# Fitting a helical minibinder to a DUF3846 protein

A methionine, with its flexible, sulfur-containing side chain, sits on a strand of our target, a bacterial DUF3846 domain-containing protein. What should a 65-residue minibinder offer the surface around it?

The target sequence: MNILVVEPGKRPYAKEISGELDSLQQTVGGYIQAIYPFDDPVALVCEEEALYHPEQEWNRPIKGYGVIKGTFFLCGLGEDDFTDLPQELTEKYTEFFRQAYDFVLVGNILMPIPLDD

The starting binder: SLALERLREVIEAAEELLEQNLSKKTKKRIADLYKKMKDAEAKQVKSMEEVEGFYDALYDIMANP

A model of the two together, with the target as the first chain:
């Protein structure tokens, strides 16, 4: 299964995994959850409880979902399952997630600060 | 009000971000938003939805430098 991996502070990279649950969980570092923040047929797969783990790094802002903590990946979304991320969407979301961020609290407000390439 | 208190937090965040080493373009976008937020503060904004709109706009500026 072809995916796009996004690690905190790093550029996205394409990867092939088996698509079995163990490989999904190893990729994100724990139990998985999926969100669907895009109009494209894409799942964003992240760690279910990452927000409750203060040691996890803030990763990327996602409009409508706040900030994803820890490593996540994108895959294709079929009718009943996760599928390969199509090459066109891999290229699209590589550019979309290319900008990495440092996250700072300003008072009670979390703000992304763009990191240098 | 809660809306006004929240707006002041967003305004303070914008002020601190303007002190960061950001591009001239990004600072101008923040400064333009800041003026709108100061106007809303002066009018004693009551809508939490409006204030969250300012937060979303500031966040979007930072997430799309």
């Amino acid at each position: 299964m072809n995916i796009l991996v996004v690690e905190p502070g790093k550029r996205p990279y394409a990867k092939e995994i088996s698509g079995e649950l163990d490989s999904l969980q190893q990729t994100v570092g724990g139990y998985i959850q999926a969100i669907y923040p895009f109009d494209d047929p894409v799942a964003l797969v992240c760690e279910e409880e990452a927000l409750y783990h203060p040691e996890q790094e803030w990763n990327r802002p996602i409009k409508g979902y706040g900030v994803i903590k820890g490593t996540f990946f994108l895959c294709g979304l079929g009718e009943d399952d996760f599928t390969d991320l199509p090459q066109e969407l891999t290229e699209k979301y590589t550019e979309f997630f290319r900008q990495a961020y440092d996250f700072v609290l300003v008072g009670n407000i979390l703000m992304p600060i763009p990191l240098d390439d | 009000s809660l809306a006004l208190e929240r707006l002041r937090e967003v305004i303070e965040a914008a002020e601190e971000l303007l002190e960061q080493n950001l591009s001239k373009k990004t600072k101008k976008r923040i400064a333009d938003l800041y003026k709108k937020m100061k106007d809303a503060e002066a009018k004693q904004v009551k809508s939490m939805e409006e204030v969250e709109g300012f937060y979303d706009a500031l966040y979007d500026i930072m997430a799309n430098p």

All structures and outcomes here are computed rather than measured, so real binding may differ. Each step makes one or two replacements in the working design, the best binder up to that point.

## The first and third helices

Does V10W, in the binder's first helix, weaken or strengthen its grip? It weakens the predicted grip. Neither version settles into a reliable position on the target, so contacts cannot tell us why the bulky tryptophan fares worse. V10 stays.

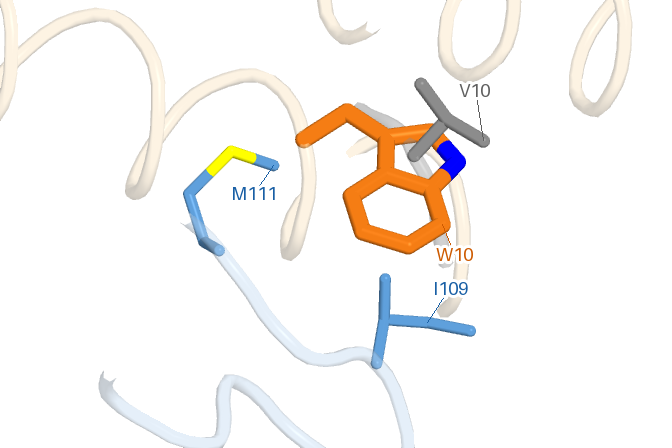
V10W near target I109 and M111, with the old side chain gray, the new one orange and target residues blue. Here and below, any dashes link polar atoms that lie close in one sampled model; some don't hold up in repeat predictions, and the text doesn't count them.

Is R6P in the first helix, paired with M62R in the third, a downgrade? Yes, a predicted downgrade, again without a dependable placement. Proline tends to disrupt helices, and arginine puts a charge where a nonpolar side chain was. Either could be responsible, and we keep neither.

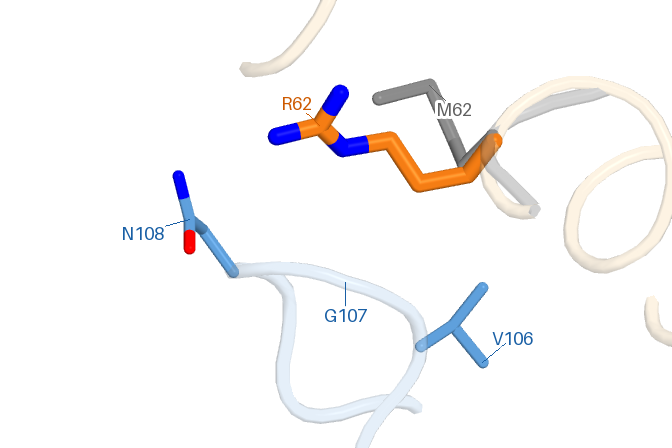
M62R near target V106, G107 and N108, with the old binder laid onto the new pose.

Would E12Y, in the first helix, bind better or worse than the working design? About the same, by prediction. The tyrosine rests against target V106, whereas the glutamate has no contact we can trust. That touch brings no evident advantage, so E12 remains.

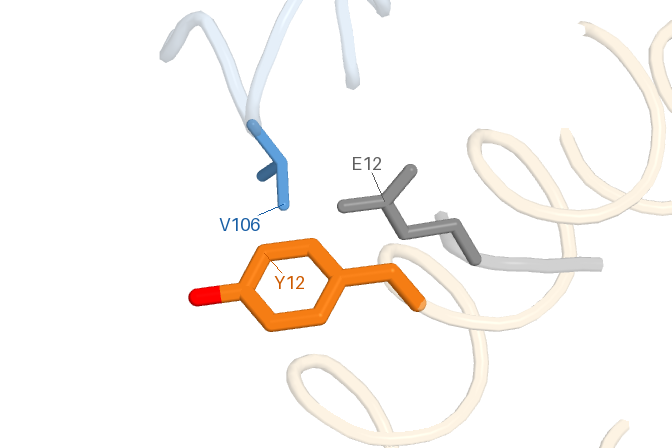
E12Y beside target V106.

Might E16D, a turn further along, bind more poorly? No, similar binding is expected. The side chain shortens but keeps its negative charge, and the binder's position stays uncertain. The working design is unchanged.

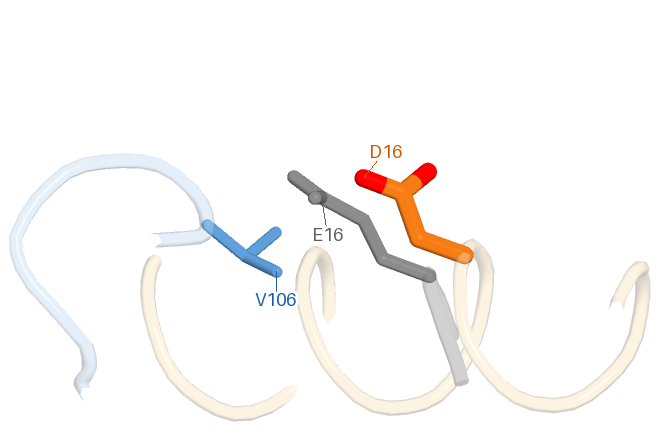
E16D beside target V106.

Does M62I push affinity up or down? Down, in the model. Isoleucine branches close to the backbone and generally suits helices less well than methionine, but without a settled complex that explanation is a guess. We keep M62.

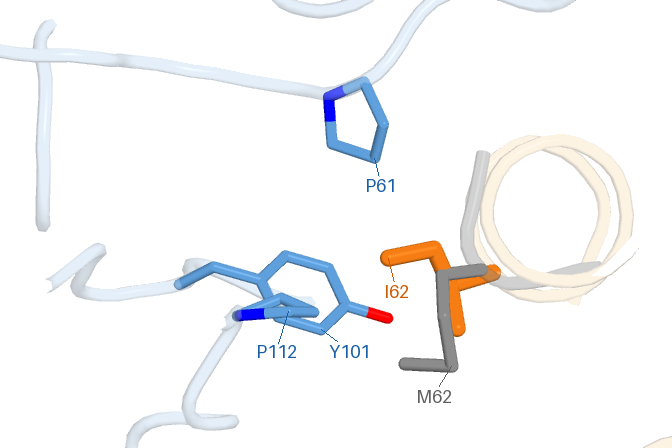
M62I near target P61, Y101 and P112, with the old binder laid onto the new pose.

Do E16V in the first helix and D60Y in the third loosen or tighten the grip? They tighten the predicted grip greatly, and both enter the working design. The binder now has a defined position, with V16 against target V106 and Y60 making no consistent target contact.

Trading a carboxylate for a nonpolar group beside a valine makes chemical sense, since it avoids stripping water from a charge. Still, Y60 could help indirectly, so the credit belongs to the pair.

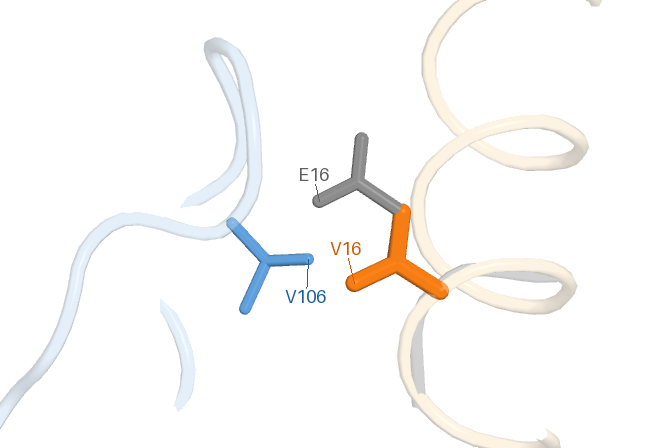
E16V beside target V106, with the old binder laid onto the new pose.

## The third helix and its tail

Should Y59F count as a downgrade? No, it is a predicted upgrade, and we carry it forward. The tyrosine in the third helix lies against target P61, F103, M111 and P112. Phenylalanine keeps those neighbors and adds target V67. Only a hydroxyl is removed, which suggests that this nonpolar patch prefers a ring with no polar tip to satisfy.

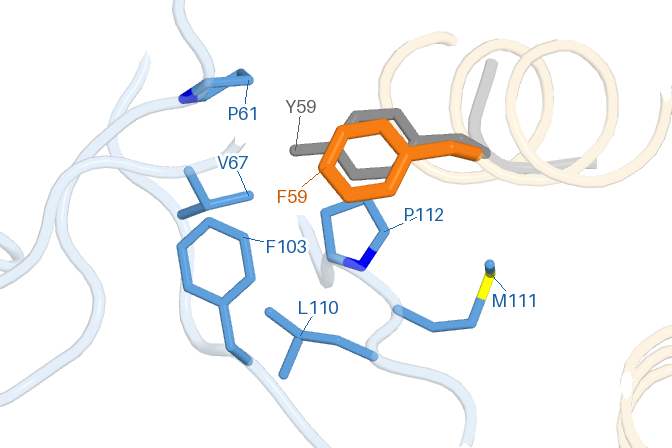
Y59F among target P61, V67, F103, L110, M111 and P112.

Would N64G, in the loop after that helix, bind better or worse? Neither, as modelled. Both asparagine and glycine lack a lasting hold on the target. Elsewhere, contacts shuffle: binder Q20 and M62 reach target I113, for instance, while binder M62 leaves target M111 and binder P65 leaves target P114. The exchanges appear to cancel, and N64 stays.

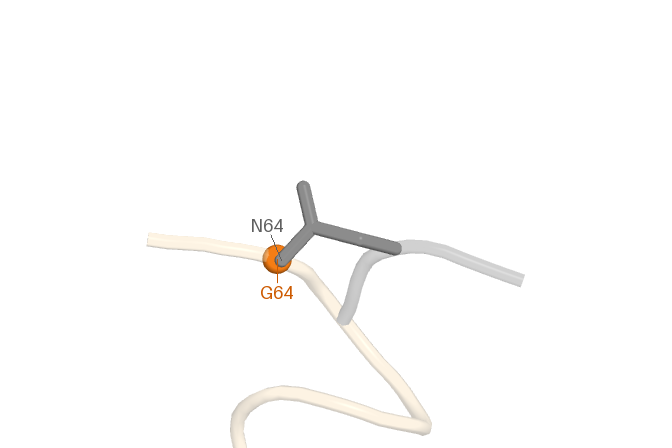
N64G, with the old binder laid onto the new pose and no target residue close enough to draw.

## Facing target V106, I109 and M111

Might A13W, in the first helix, bind more poorly? Yes, far poorer binding is expected. Alanine's methyl group nestles against target V106 and I109, while with tryptophan the binder loses its reliable placement altogether. The likely reason is that the double ring has no room. We retain A13.

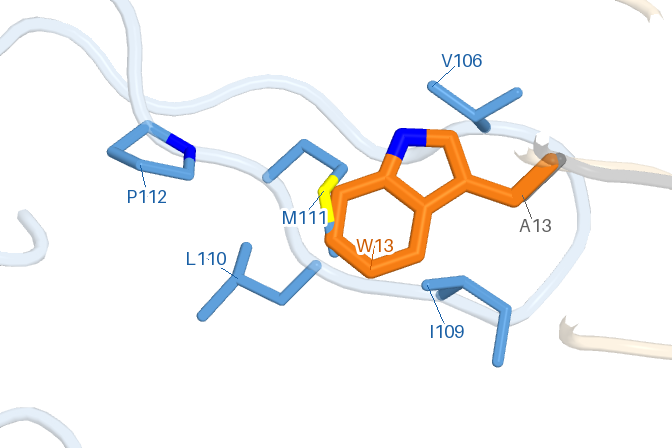
A13W near target V106, I109 and M111, with the variant laid onto the earlier design's pose.

Does E9F, a turn earlier, move affinity up or down? Neither way, the prediction suggests. Glutamate hydrogen-bonds to target N108 and leans on target I109. Phenylalanine gives up the bond and lies against target G107 and I109. Binder R6 takes over bonding to N108, which may compensate, although binder V16, F59 and M62 lose some packing. E9 stays.

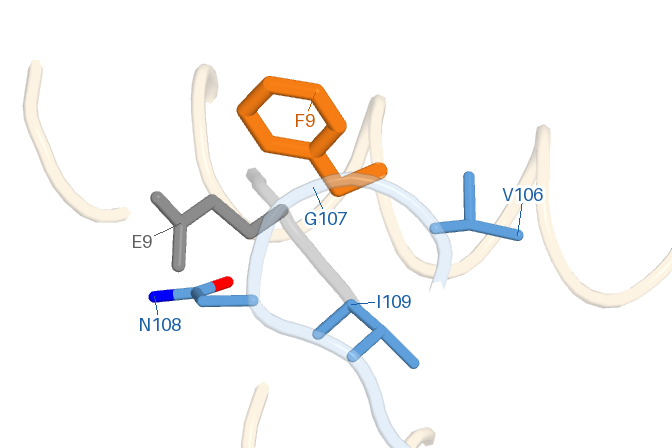
E9F beside target V106, G107, N108 and I109.

Does L58Y, in the third helix, weaken or strengthen the hold? It weakens the computed hold severely. Leucine meets target M111, a natural pairing of nonpolar chains, but the tyrosine variant finds no trustworthy position. A rigid, longer side chain with a hydroxyl may crowd the interface or disturb the binder's own packing. We keep L58.

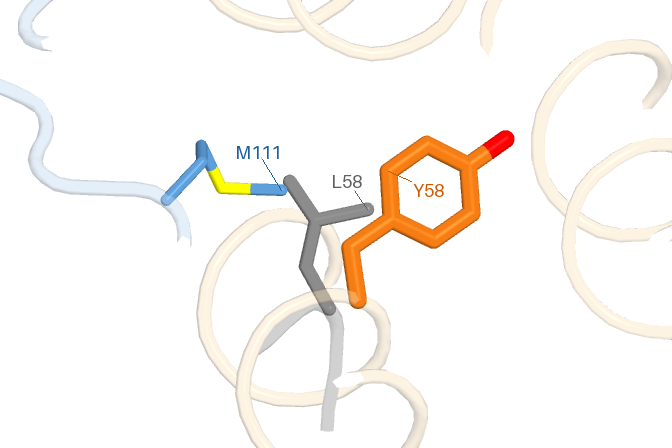
L58Y beside target M111.

## Along the first helix and the loop beyond

Is Q20Y, in the loop after the first helix, a downgrade? No, the model makes it an upgrade, and it joins the working design. Glutamine has no regular partner on the target, whereas tyrosine settles against target I113. Binder M62 also shifts from target M111 to I113, binder A63 gains a backbone hydrogen bond to target Y101, and binder F59 leaves target F103.

A broad ring plausibly covers an isoleucine better than an amide does. The same M62 shift accompanies N64G without benefit, so it is unlikely to be the whole explanation.

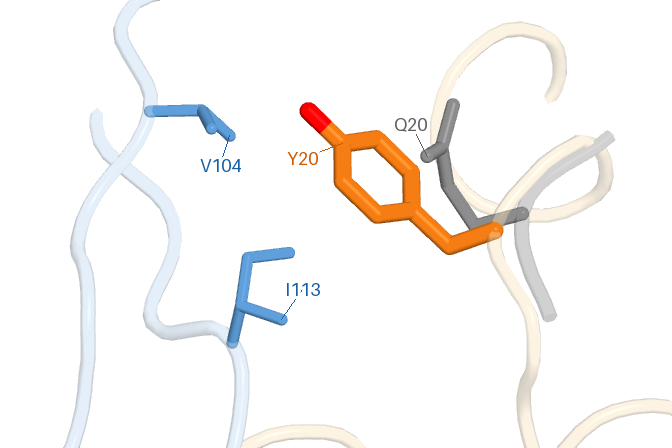
Q20Y near target V104 and I113, with the old binder laid onto the new pose.

Would A13I bind better or worse than this working design? Far worse, by prediction. Isoleucine keeps alanine's neighbors, target V106 and I109, and even reaches target M111. Yet binder E9 loses its bond to target N108, and binder V16 and A63 lose their packing against target V106 and Y101, respectively. The larger side chain probably props the surfaces apart, so A13 remains.

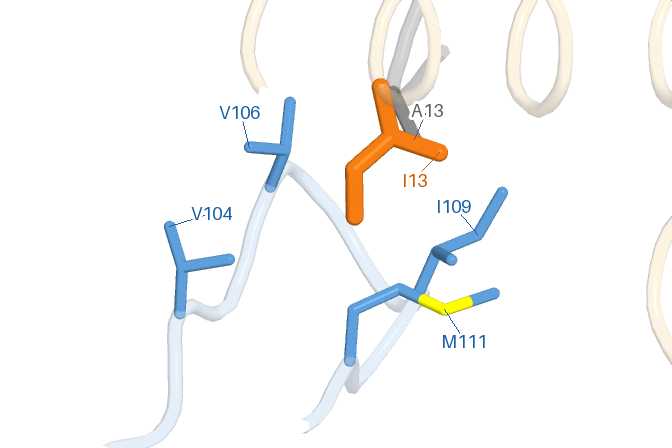
A13I among target V104, V106, I109 and M111.

Might A13E together with V16Y bind more poorly? Yes, much poorer binding is expected, and both are set aside. Glutamate, like isoleucine, extends beyond target V106 and I109 to M111, and binder E9 again loses its hydrogen bond. At binder position 16, tyrosine meets target V104 in place of V106. Extra bulk and a charge among nonpolar neighbors make E13 a reasonable suspect, but this step cannot separate the two replacements.

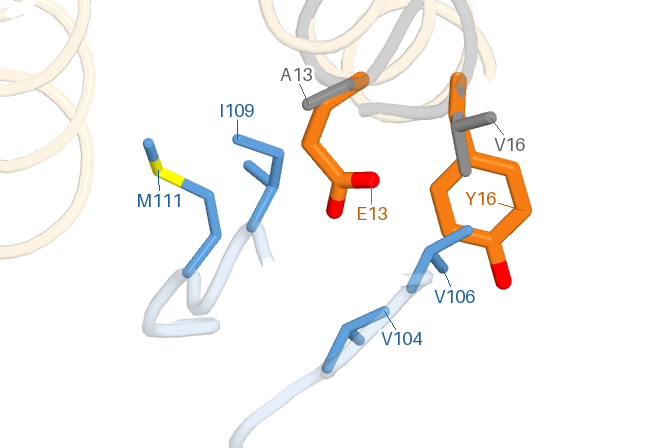
A13E and V16Y near target V104, V106, I109 and M111.

## The rim of the interface

Do Y20Q and A63Y, the latter at the end of the third helix, push affinity up or down? Sharply down, as computed, so neither is kept. Restoring glutamine removes the ring from target I113, and binder M62 loses that partner too. Y63 preserves alanine's packing and backbone bond with target Y101 while adding target P61. Undoing Q20Y presumably explains some of the loss, and the contacts leave the role of Y63 unclear.

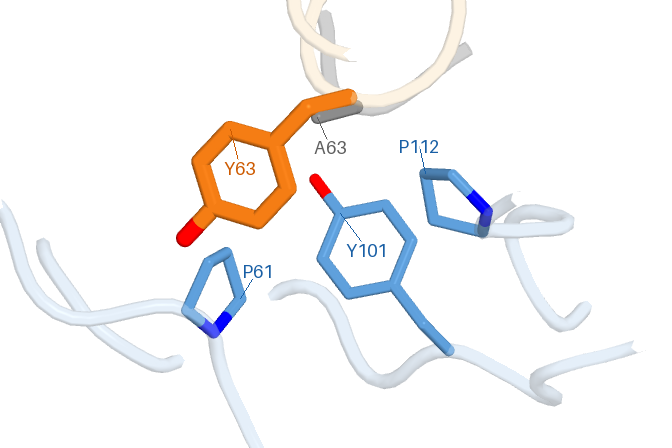
A63Y near target P61, Y101 and P112.

Do Y55V in the third helix and P65V in the tail weaken or strengthen the grip? They weaken the predicted grip greatly. Y55 lies across target I109 and M111 and hydrogen-bonds to the backbone of target L110. Valine cannot make that side-chain bond and only grazes I109 and M111. P65 rests on target Q99 and P114, while its replacement merely brushes target P61 and Y101.

Binder E9 and A13 also lose contacts, suggesting that the disturbance spreads to the first helix. Either replacement could drive this, and both are dropped.

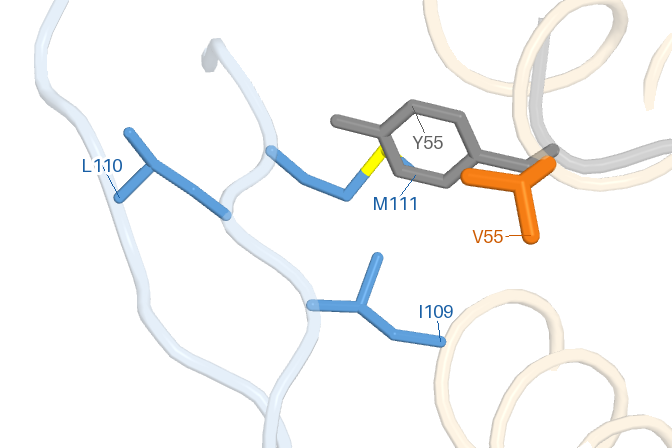
Y55V beside target I109, L110 and M111.

Should Y20L with A63G be considered a downgrade? Yes, a predicted downgrade, and the working design stands. Leucine is nonpolar but fails to maintain tyrosine's contact with target I113. Glycine loses alanine's backbone bond to target Y101 and only skims target Y101, P112 and P114. Binder F59 and M62 regain target F103 and M111, respectively, without making up the difference. Shorter reach at position 20 or a looser helix end could each contribute.

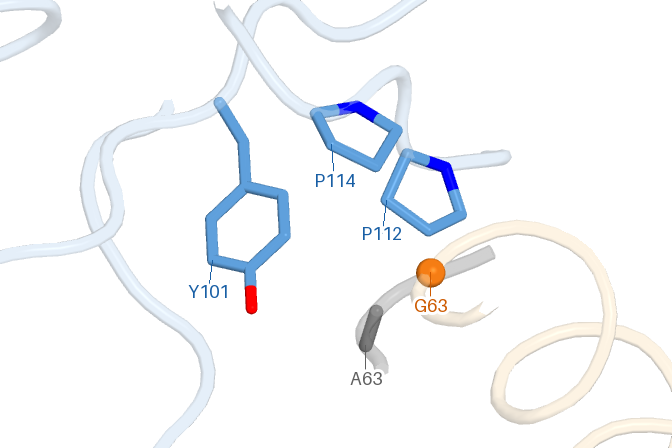
A63G near target Y101, P112 and P114.

## The whole interface

The best design carries E16V, Q20Y, Y59F and D60Y. It is predicted to bind far better than the start, with a confidently modelled interface.

Its sequence: SLALERLREVIEAAEVLLEYNLSKKTKKRIADLYKKMKDAEAKQVKSMEEVEGFYDALFYIMANP

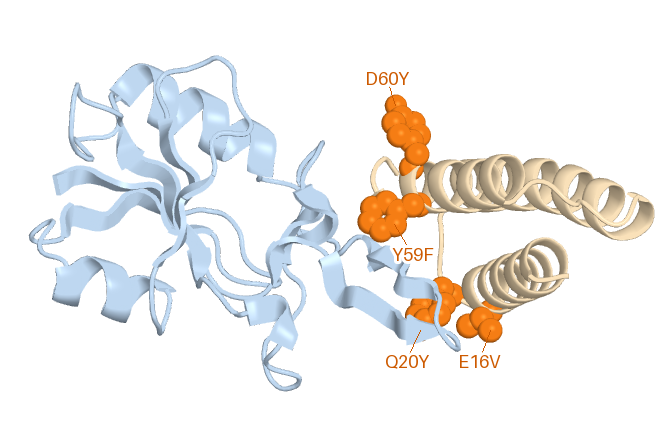
The final complex, with the target pale blue, the binder pale orange and side chains that differ from the start as orange spheres.

So what does this target want? The predictions favor a closely fitted, largely nonpolar face against its strands. On the binder's first helix, that means a small alanine at 13 against target V106 and I109. Valine at 16 also meets V106, though it is supported only in combination with binder Y60. In the following loop, tyrosine at 20 covers target I113.

On the third helix, the predictions favor leucine at 58 against target M111 and phenylalanine at 59 among target P61, V67, M111 and P112. Binder M62 adds packing against target P112 and I113. Binder Y55 and A63, with their hydrogen bonds, and P65 look worth preserving, although that evidence comes from paired replacements.

The predictions argue against bulk at binder position 13, tyrosine at 58 or 59, and giving up the ring at 20. Aromatic rings at 9 and 12 bring no expected gain, so judge each added contact by what happens to the rest of the interface.